Client: The target is a TrmH family RNA methyltransferase from Caulobacteraceae, possibly a single domain: MSDFAPPVVILDKPQLAENIGAVARVMANFGLVDLRLVAPRDGWPQDRAWASASGADWVLDDLRVFDSVAEAVSDLE

The starting antibody Fv, numbered sequentially along each chain, is: VH: EVQLQESGPSLVKPSQTLSLTCSVTGDSISGQLLSWIRKFPGNKLEYMGYIQSPTNYNYHPSLKSRISITRDTSKNQYYLQLNSVTTEDTATYYCASGQFKVWGAGTTVTVSS VL: DIVLTQSPATLSVTPGDSVSLSCRASQSIDTSLHWYQQKSHESPRLLIKYASTLLSGIPSRFSGSGSGTDFTLSINSVETEDFGMYFCQQSDELPYTFGGGTKLEIK

In silico complex, binder last:
Amino acid sequence: MSDFAPPVVILDKPQLAENIGAVARVMANFGLVDLRLVAPRDGWPQDRAWASASGADWVLDDLRVFDSVAEAVSDLE
Amino acid sequence: EVQLQESGPSLVKPSQTLSLTCSVTGDSISGQLLSWIRKFPGNKLEYMGYIQSPTNYNYHPSLKSRISITRDTSKNQYYLQLNSVTTEDTATYYCASGQFKVWGAGTTVTVSS
Amino acid sequence: DIVLTQSPATLSVTPGDSVSLSCRASQSIDTSLHWYQQKSHESPRLLIKYASTLLSGIPSRFSGSGSGTDFTLSINSVETEDFGMYFCQQSDELPYTFGGGTKLEIK
């Protein structure tokens, strides 16, 4: 068994919405839930991300957006 | 469980500023998309805008000149400020988060002299 | 702005009937269309996202279909708790917009 928190996935300056969706899909396959975007180049939300995240919508639905990496990791060790 | 609750005045005079607070419990608002939506008499819904970070926000074009959506992550609160209100701004105001999965109970604001 | 036209404005039905609610968009919005239920004195409740994805906790008698400009919310065997207002909303482009609603009422 594991006593540690699941990893947080942070994408720094991602651009293509489809890639963000693909990341969410991979995360769901591994049971990861916490996805964070730092300064996404095309802004957020981007509906095309949900198209590539089929079956992992909840990862995108709850993702968080920050202006800097420092802010994105402020609640982590 | 995440809960949202709107608060503010129920009556505002024309030309004044409407200020509402959305208080969030059960999760941190940091990084979350927080929206304001209003429902006019007659059941018409209008999406007013959102804020997700200081640089990632958007306002409905018809409101852009008089709306401001801000947040205070230390208080876990989001705010709506709507300047120069008229009777046409009478509506029930809702805050919502998580791609509209969680809504507050709504607060009815009447604009009248 | 993308206009969403819901029809009919009112549906009067008996519990047990099956119904379909229409939402038409003024331009293609692919599948960026969502359905809400709002009962009297309650806030809106998201039922279906992205045209056909049913949210957790929503009864399976609800379903959604469509893409492009024509979307349908179906309720198989309406129950008394289903009466109320139904709204569609698009997220394809800003500003997000809502349809005018369909009232589902007891006959």

Consultant: All structures and outcomes here are computed rather than measured, with each binding change predicted from the variant's modelled interface.

Client: What about heavy-chain D27G, S53F and N56Y with light-chain T53S? The old residues, respectively, salt-bridge target R64, hydrogen-bond to D67, hydrogen-bond to the W44 backbone and graze D57.

Consultant: The modelled interaction gets much weaker, with no reliable placement. Losing polar anchors while adding bulky rings may be responsible.

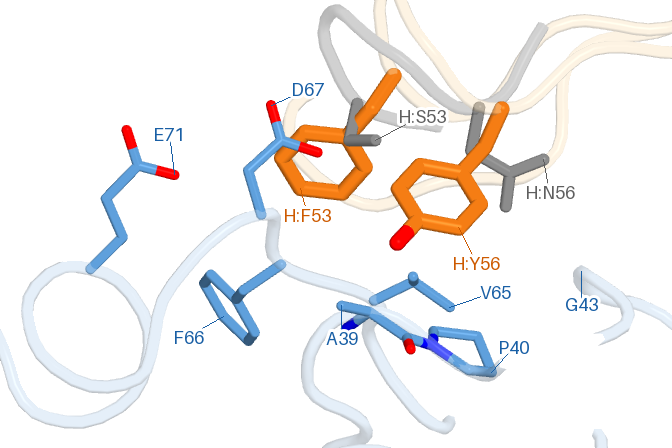
Heavy-chain N56Y and S53F near target G43, V65, F66 and D67, with old side chains gray, new ones orange and target residues blue. Dashes in these pictures mark polar contacts in a single prediction; some don't hold up in repeat predictions, and the text doesn't count them.

Client: And heavy-chain Q32R and K101R? Q32 brushes target R64, and K101 salt-bridges target D62.

Consultant: The pair is predicted to be beneficial and enters the working design. R101 bridges target D61 and D62, while R32 hydrogen-bonds to the D62 backbone and lies against R64. Arginine's broad, charged tip probably suits this acidic patch, offsetting like-charge repulsion and the bonds heavy-chain D27, S28 and S30 lose with target R64.

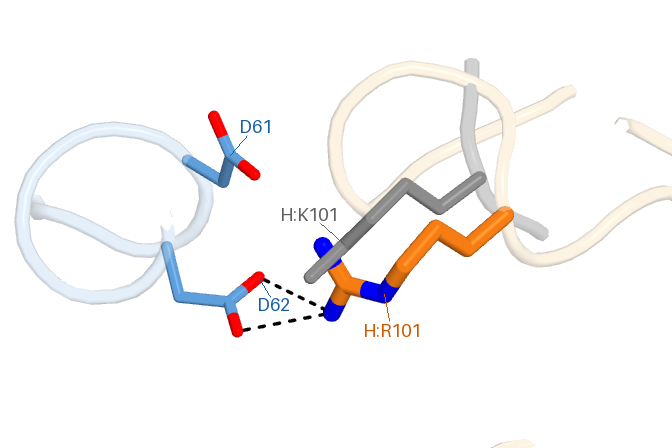
Heavy-chain K101R with target D61 and D62.

Client: What of heavy-chain S30T, Y50D and P54G with light-chain S32M? S30 and P54 barely reach the target, Y50 engages its W44 backbone and P45, and S32 hydrogen-bonds to its D47.

Consultant: Expect a weaker binder. T30 meets target F66, G54 bonds to D67 and M32 meets W50, but heavy-chain D50 makes no lasting contact. Losing the tyrosine and serine bonds may outweigh the gains.

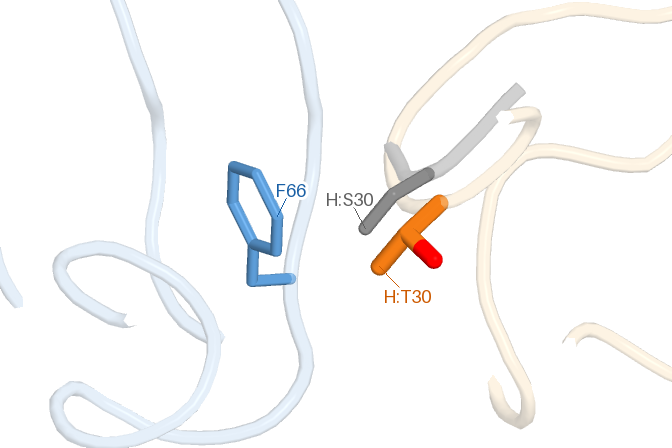
Heavy-chain S30T beside target F66.

Client: Heavy-chain S53 hydrogen-bonds to target D67, and light-chain S91 now just skims target D47. What do S53K and S91N do?

Consultant: They are predicted to be strongly deleterious, leaving the pose uncertain. Lysine complements aspartate in charge but may fit poorly here.

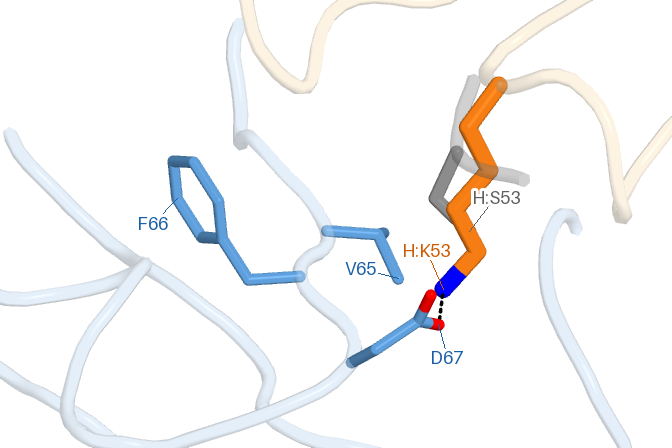
Heavy-chain S53K near target V65, F66 and D67.

Client: How about heavy-chain S30R, L33Y and Q99F? S30 grazes target R64 and F66, L33 rests on P45, and Q99 on W50 and D61.

Consultant: The modelled interaction weakens. Both rings touch target P45, and R30 salt-bridges D75 but approaches R36 and R64. Repulsion from those arginines could cancel the extra contact.

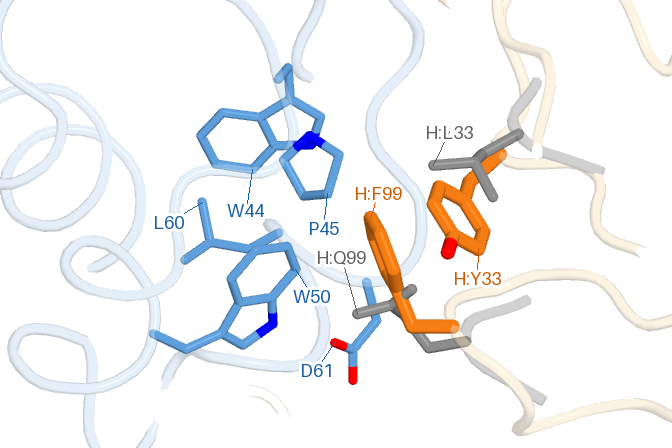
Heavy-chain Q99F and L33Y near target P45, W50 and D61.

Client: Suppose we make heavy-chain Y50W, S53R and R101P with light-chain S32N? The originals bond to the target's W44 backbone, D67, D61/D62 and D47, respectively.

Consultant: That is expected to be a much weaker binder. R53 salt-bridges target D67, but the other original bonds disappear, which probably costs more. Proline has no charge to offer the aspartates.

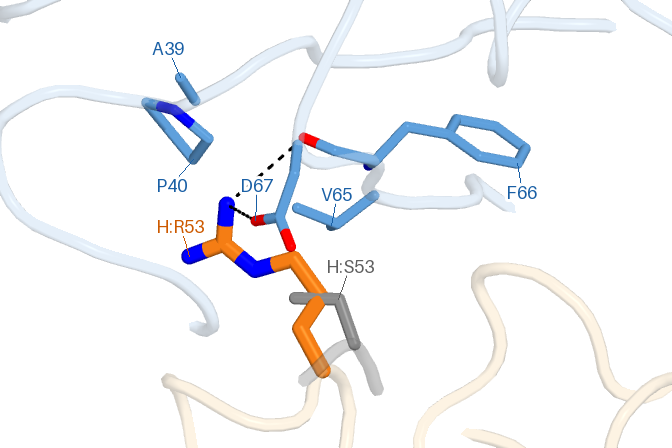
Heavy-chain S53R near target V65, F66 and D67.

Client: What about light-chain A51T, D92S and E93D? Only D92 touches the target, faintly, at D47.

Consultant: The modelled interaction gets stronger, so these join the working design. None makes a new contact, though light-chain K49 gains a salt bridge to target D57. Removing negative charge near target D47 may help, but the cause is unclear.

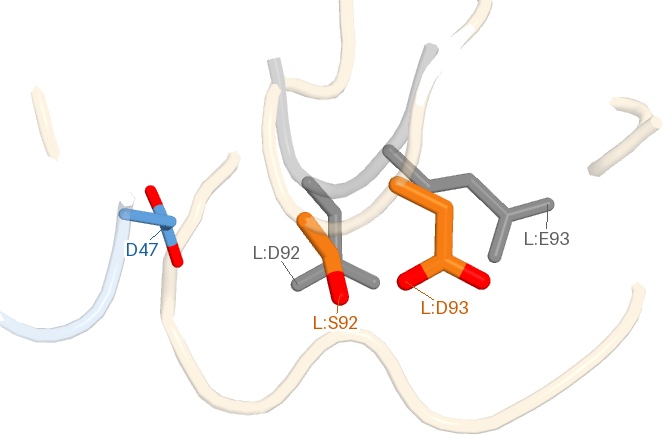
Light-chain D92S and E93D with target D47.

Client: And heavy-chain S53L and N56T with light-chain K49R and S92Y? S53 bonds to target D67, N56 to the W44 backbone, and K49 to D57 and D61; S92 skims D47.

Consultant: This variant is predicted to be deleterious. R49 keeps the salt bridges and Y92 adds little. Heavy-chain positions 53 and 56 lose their hydrogen bonds, as do nearby Q52 and T55, suggesting a disrupted polar network.

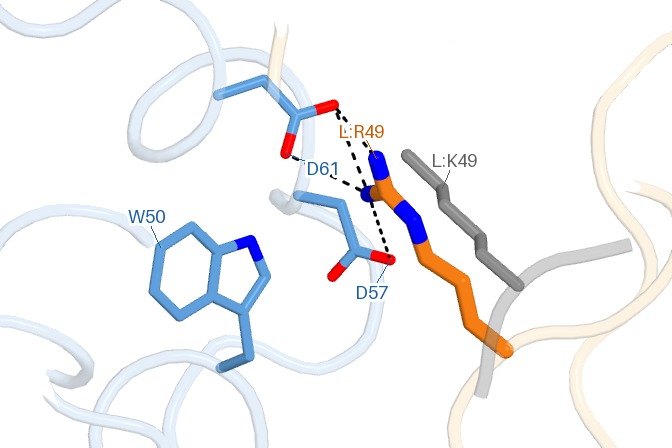
Light-chain K49R with target W50, D57 and D61.

Client: Take heavy-chain R32Y, G98F and R101P. R32 engages target R64 and the D62 backbone, G98 brushes D61 and D62, and R101 salt-bridges D62.

Consultant: The modelled interaction becomes far weaker. Y32 still lies against target R64, but F98 and P101 hold nothing steadily. Losing the bonds to target D62 is a likely cause.

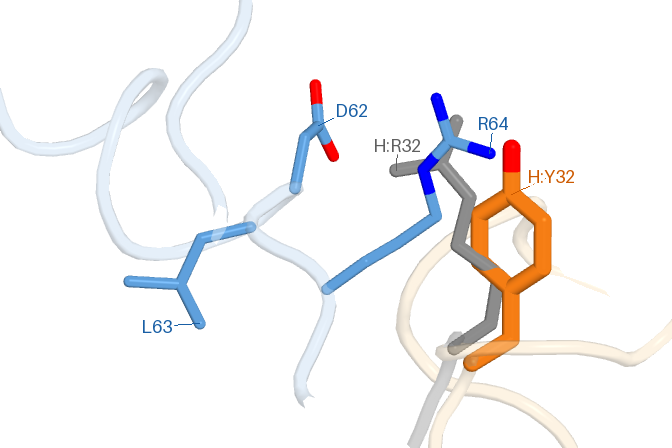
Heavy-chain R32Y near target D62, L63 and R64.

Client: What about heavy-chain T55R and Y57F? T55 bonds to target D67 through both backbone and side chain; Y57 has no stable contact.

Consultant: A weaker binder is expected. F57 stays uninvolved, and R55 keeps the backbone bond but forms no salt bridge to replace the hydroxyl's bond, a possible cost.

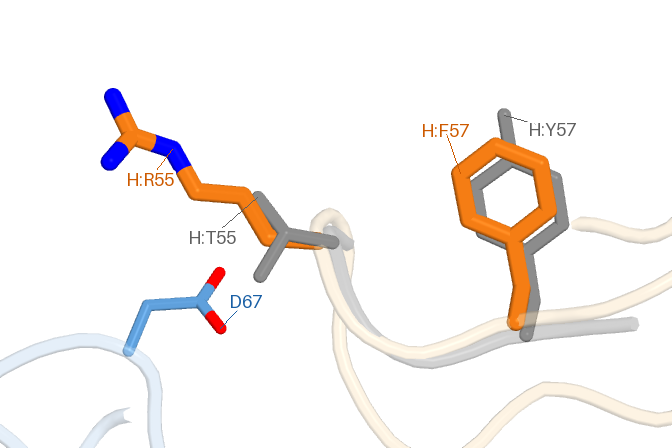
Heavy-chain T55R and Y57F with target D67.

Client: And heavy-chain S30R and S53G with light-chain D30Y? S30 grazes target R64 and F66, S53 bonds to D67, and the light-chain aspartate has no regular partner.

Consultant: These swaps are predicted to be deleterious. R30 again reaches target D75 near like charges, while G53 and Y30 hold nothing. Heavy-chain T55 also loses its backbone bond, so a looser hold on target D67 may contribute.

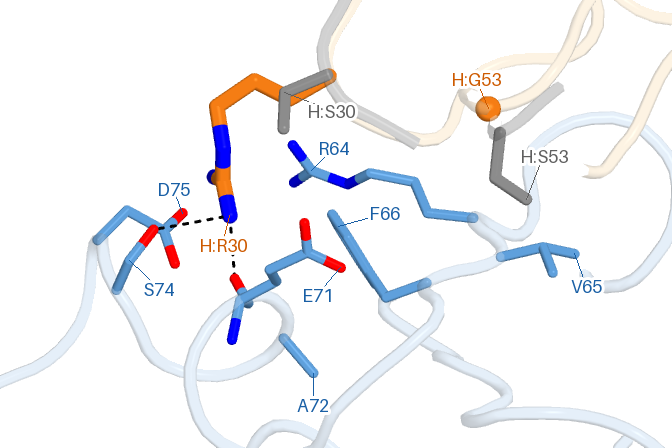
Heavy-chain S30R and S53G near target R64, F66 and D75.

Client: How do heavy-chain P54E, T55R and F100L fare with light-chain Y50A? P54 brushes target D67, T55 bonds to it, F100 has no steady contact, and Y50 engages target D47 and W50.

Consultant: They are predicted to be beneficial and become part of the working design. E54 and R55 both bond to target D67 through their backbones, and heavy-chain N56 settles against target W44. L100 stays uninvolved, and A50 gives up the tyrosine's contacts. Replacing proline frees a backbone NH, which may help, though no swap is isolated and T55R also appears in a variant predicted to be weaker.

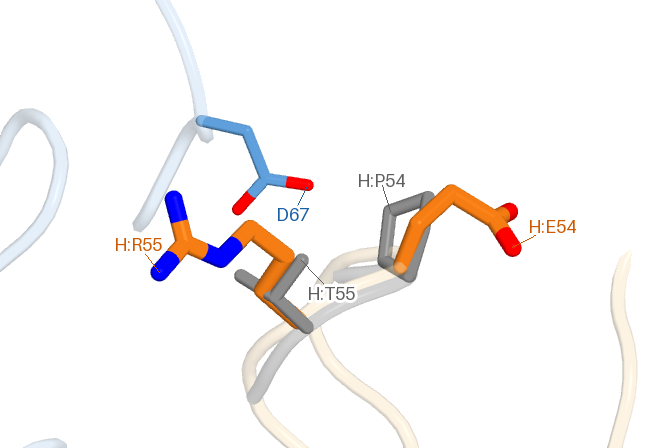
Heavy-chain T55R and P54E with target D67.

Client: What of heavy-chain R32Y, Y50F and R101K with light-chain S91L? Both arginines bond to target D62, Y50 engages the W44 backbone and P45, and S91 skims D47.

Consultant: The modelled interaction gets weaker. The rings retain their packing, but the bonds to target D62 and W44 vanish, and L91 adds little. Packing alone seems insufficient, and lysine does not hold arginine's bridge here.

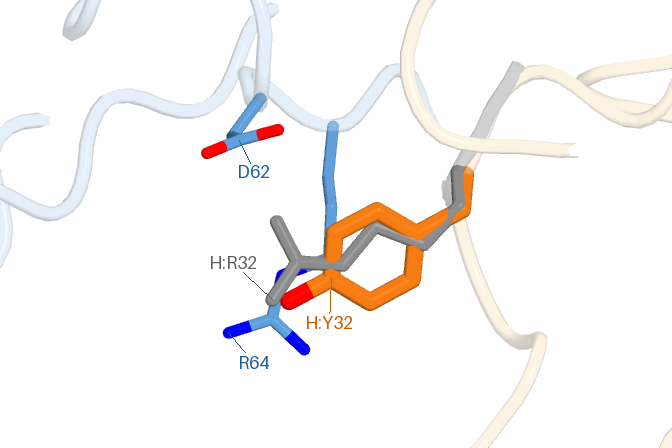
Heavy-chain R32Y with target D62 and R64.

Client: And heavy-chain G31W and R32S with light-chain S91T and S92R? G31 pairs backbone to backbone with target V65, R32 engages D62 and R64, and both serines graze D47.

Consultant: A far weaker binder is expected, with no dependable pose. Tryptophan may obstruct the close backbone approach.

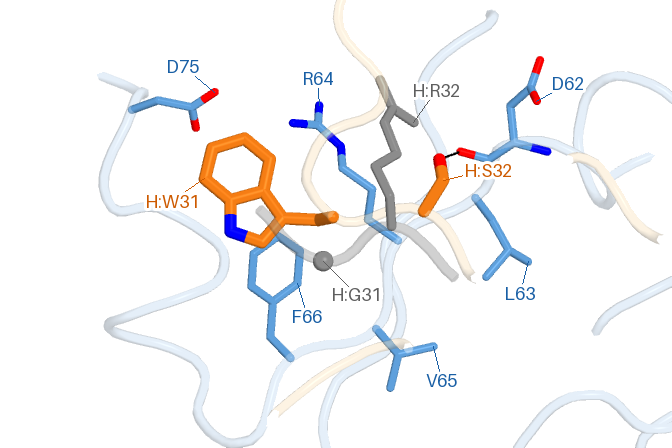
Heavy-chain G31W and R32S near target D62, R64 and V65.

Client: Consider heavy-chain S30N and N56P with light-chain S91D. N56 bonds to the target's W44 backbone and rests on W44 and V65; the serines make only glancing contact.

Consultant: These are predicted to be highly deleterious. N30 changes little, P56 loses its contacts, and D91 sits near target D47. Both the missing bond and acid-acid repulsion could matter.

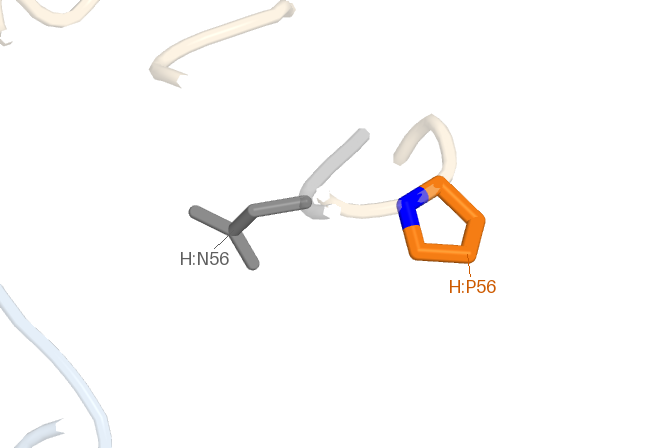
Heavy-chain N56P, with the old binder laid onto the new pose.

Client: What about heavy-chain G31A and E54P with light-chain Y96R? G31 and E54 make backbone bonds to target V65 and D67, and Y96 brushes P45.

Consultant: The modelled interaction weakens sharply. A31 keeps its bond and adds packing, R96 remains marginal, and P54 loses its bond to target D67. That loss is a plausible factor, but the contacts hardly explain so large a drop.

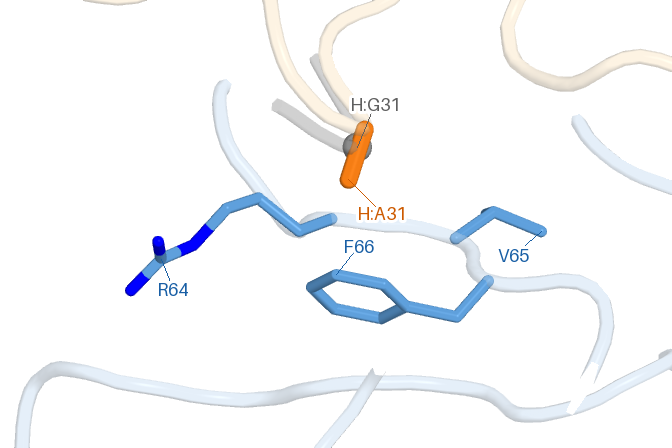
Heavy-chain G31A with target R64, V65 and F66.

Client: And heavy-chain S30D, L33F, S53V and Q99P? S30 grazes target R64 and F66, L33 rests on P45, S53 bonds to D67, and Q99 lies against W50 and D61.

Consultant: Expect a much weaker binder. D30 and F33 change little, and P99 leaves target W50. V53 packs without bonding, while heavy-chain E54 loses its bond and sits near the like-charged target D67, probably destabilizing that site.

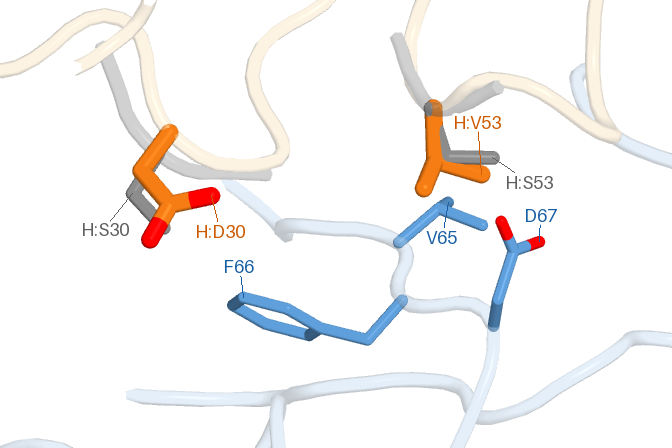
Heavy-chain S53V and S30D near target V65, F66 and D67.

Client: Which design comes out best, and what does this target want?

Consultant: The working design carries heavy-chain Q32R, P54E, T55R, F100L and K101R with light-chain Y50A, A51T, D92S and E93D. It has a confidently modelled interface and is expected to bind far more strongly than the start: VH: EVQLQESGPSLVKPSQTLSLTCSVTGDSISGRLLSWIRKFPGNKLEYMGYIQSERNYNYHPSLKSRISITRDTSKNQYYLQLNSVTTEDTATYYCASGQLRVWGAGTTVTVSS VL: DIVLTQSPATLSVTPGDSVSLSCRASQSIDTSLHWYQQKSHESPRLLIKATSTLLSGIPSRFSGSGSGTDFTLSINSVETEDFGMYFCQQSSDLPYTFGGGTKLEIK

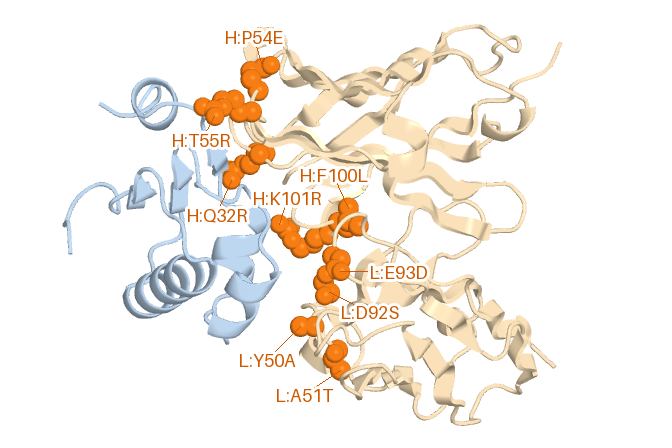
The final complex, target pale blue and binder pale orange, with changed side chains as orange spheres.

Consultant: The predictions favor positive charge facing target D57, D61 and D62, supplied by heavy-chain R32 and R101 and light-chain K49. At target D67 they favor small, polar heavy-chain S53 and backbone hydrogen bonds from positions 54 and 55. Heavy-chain G31 pairs with target V65, while heavy-chain Y50 and N56 bond to the target's W44 backbone. Heavy-chain L33 and Q99 cover target P45 and W50, and light-chain S32 offers a hydroxyl to target D47.

They disfavor trading these bonds for bulk, placing proline at heavy-chain 54, 56, 99 or 101, and adding acid near target D47. Because the swaps come in groups, each single-position preference remains an inference.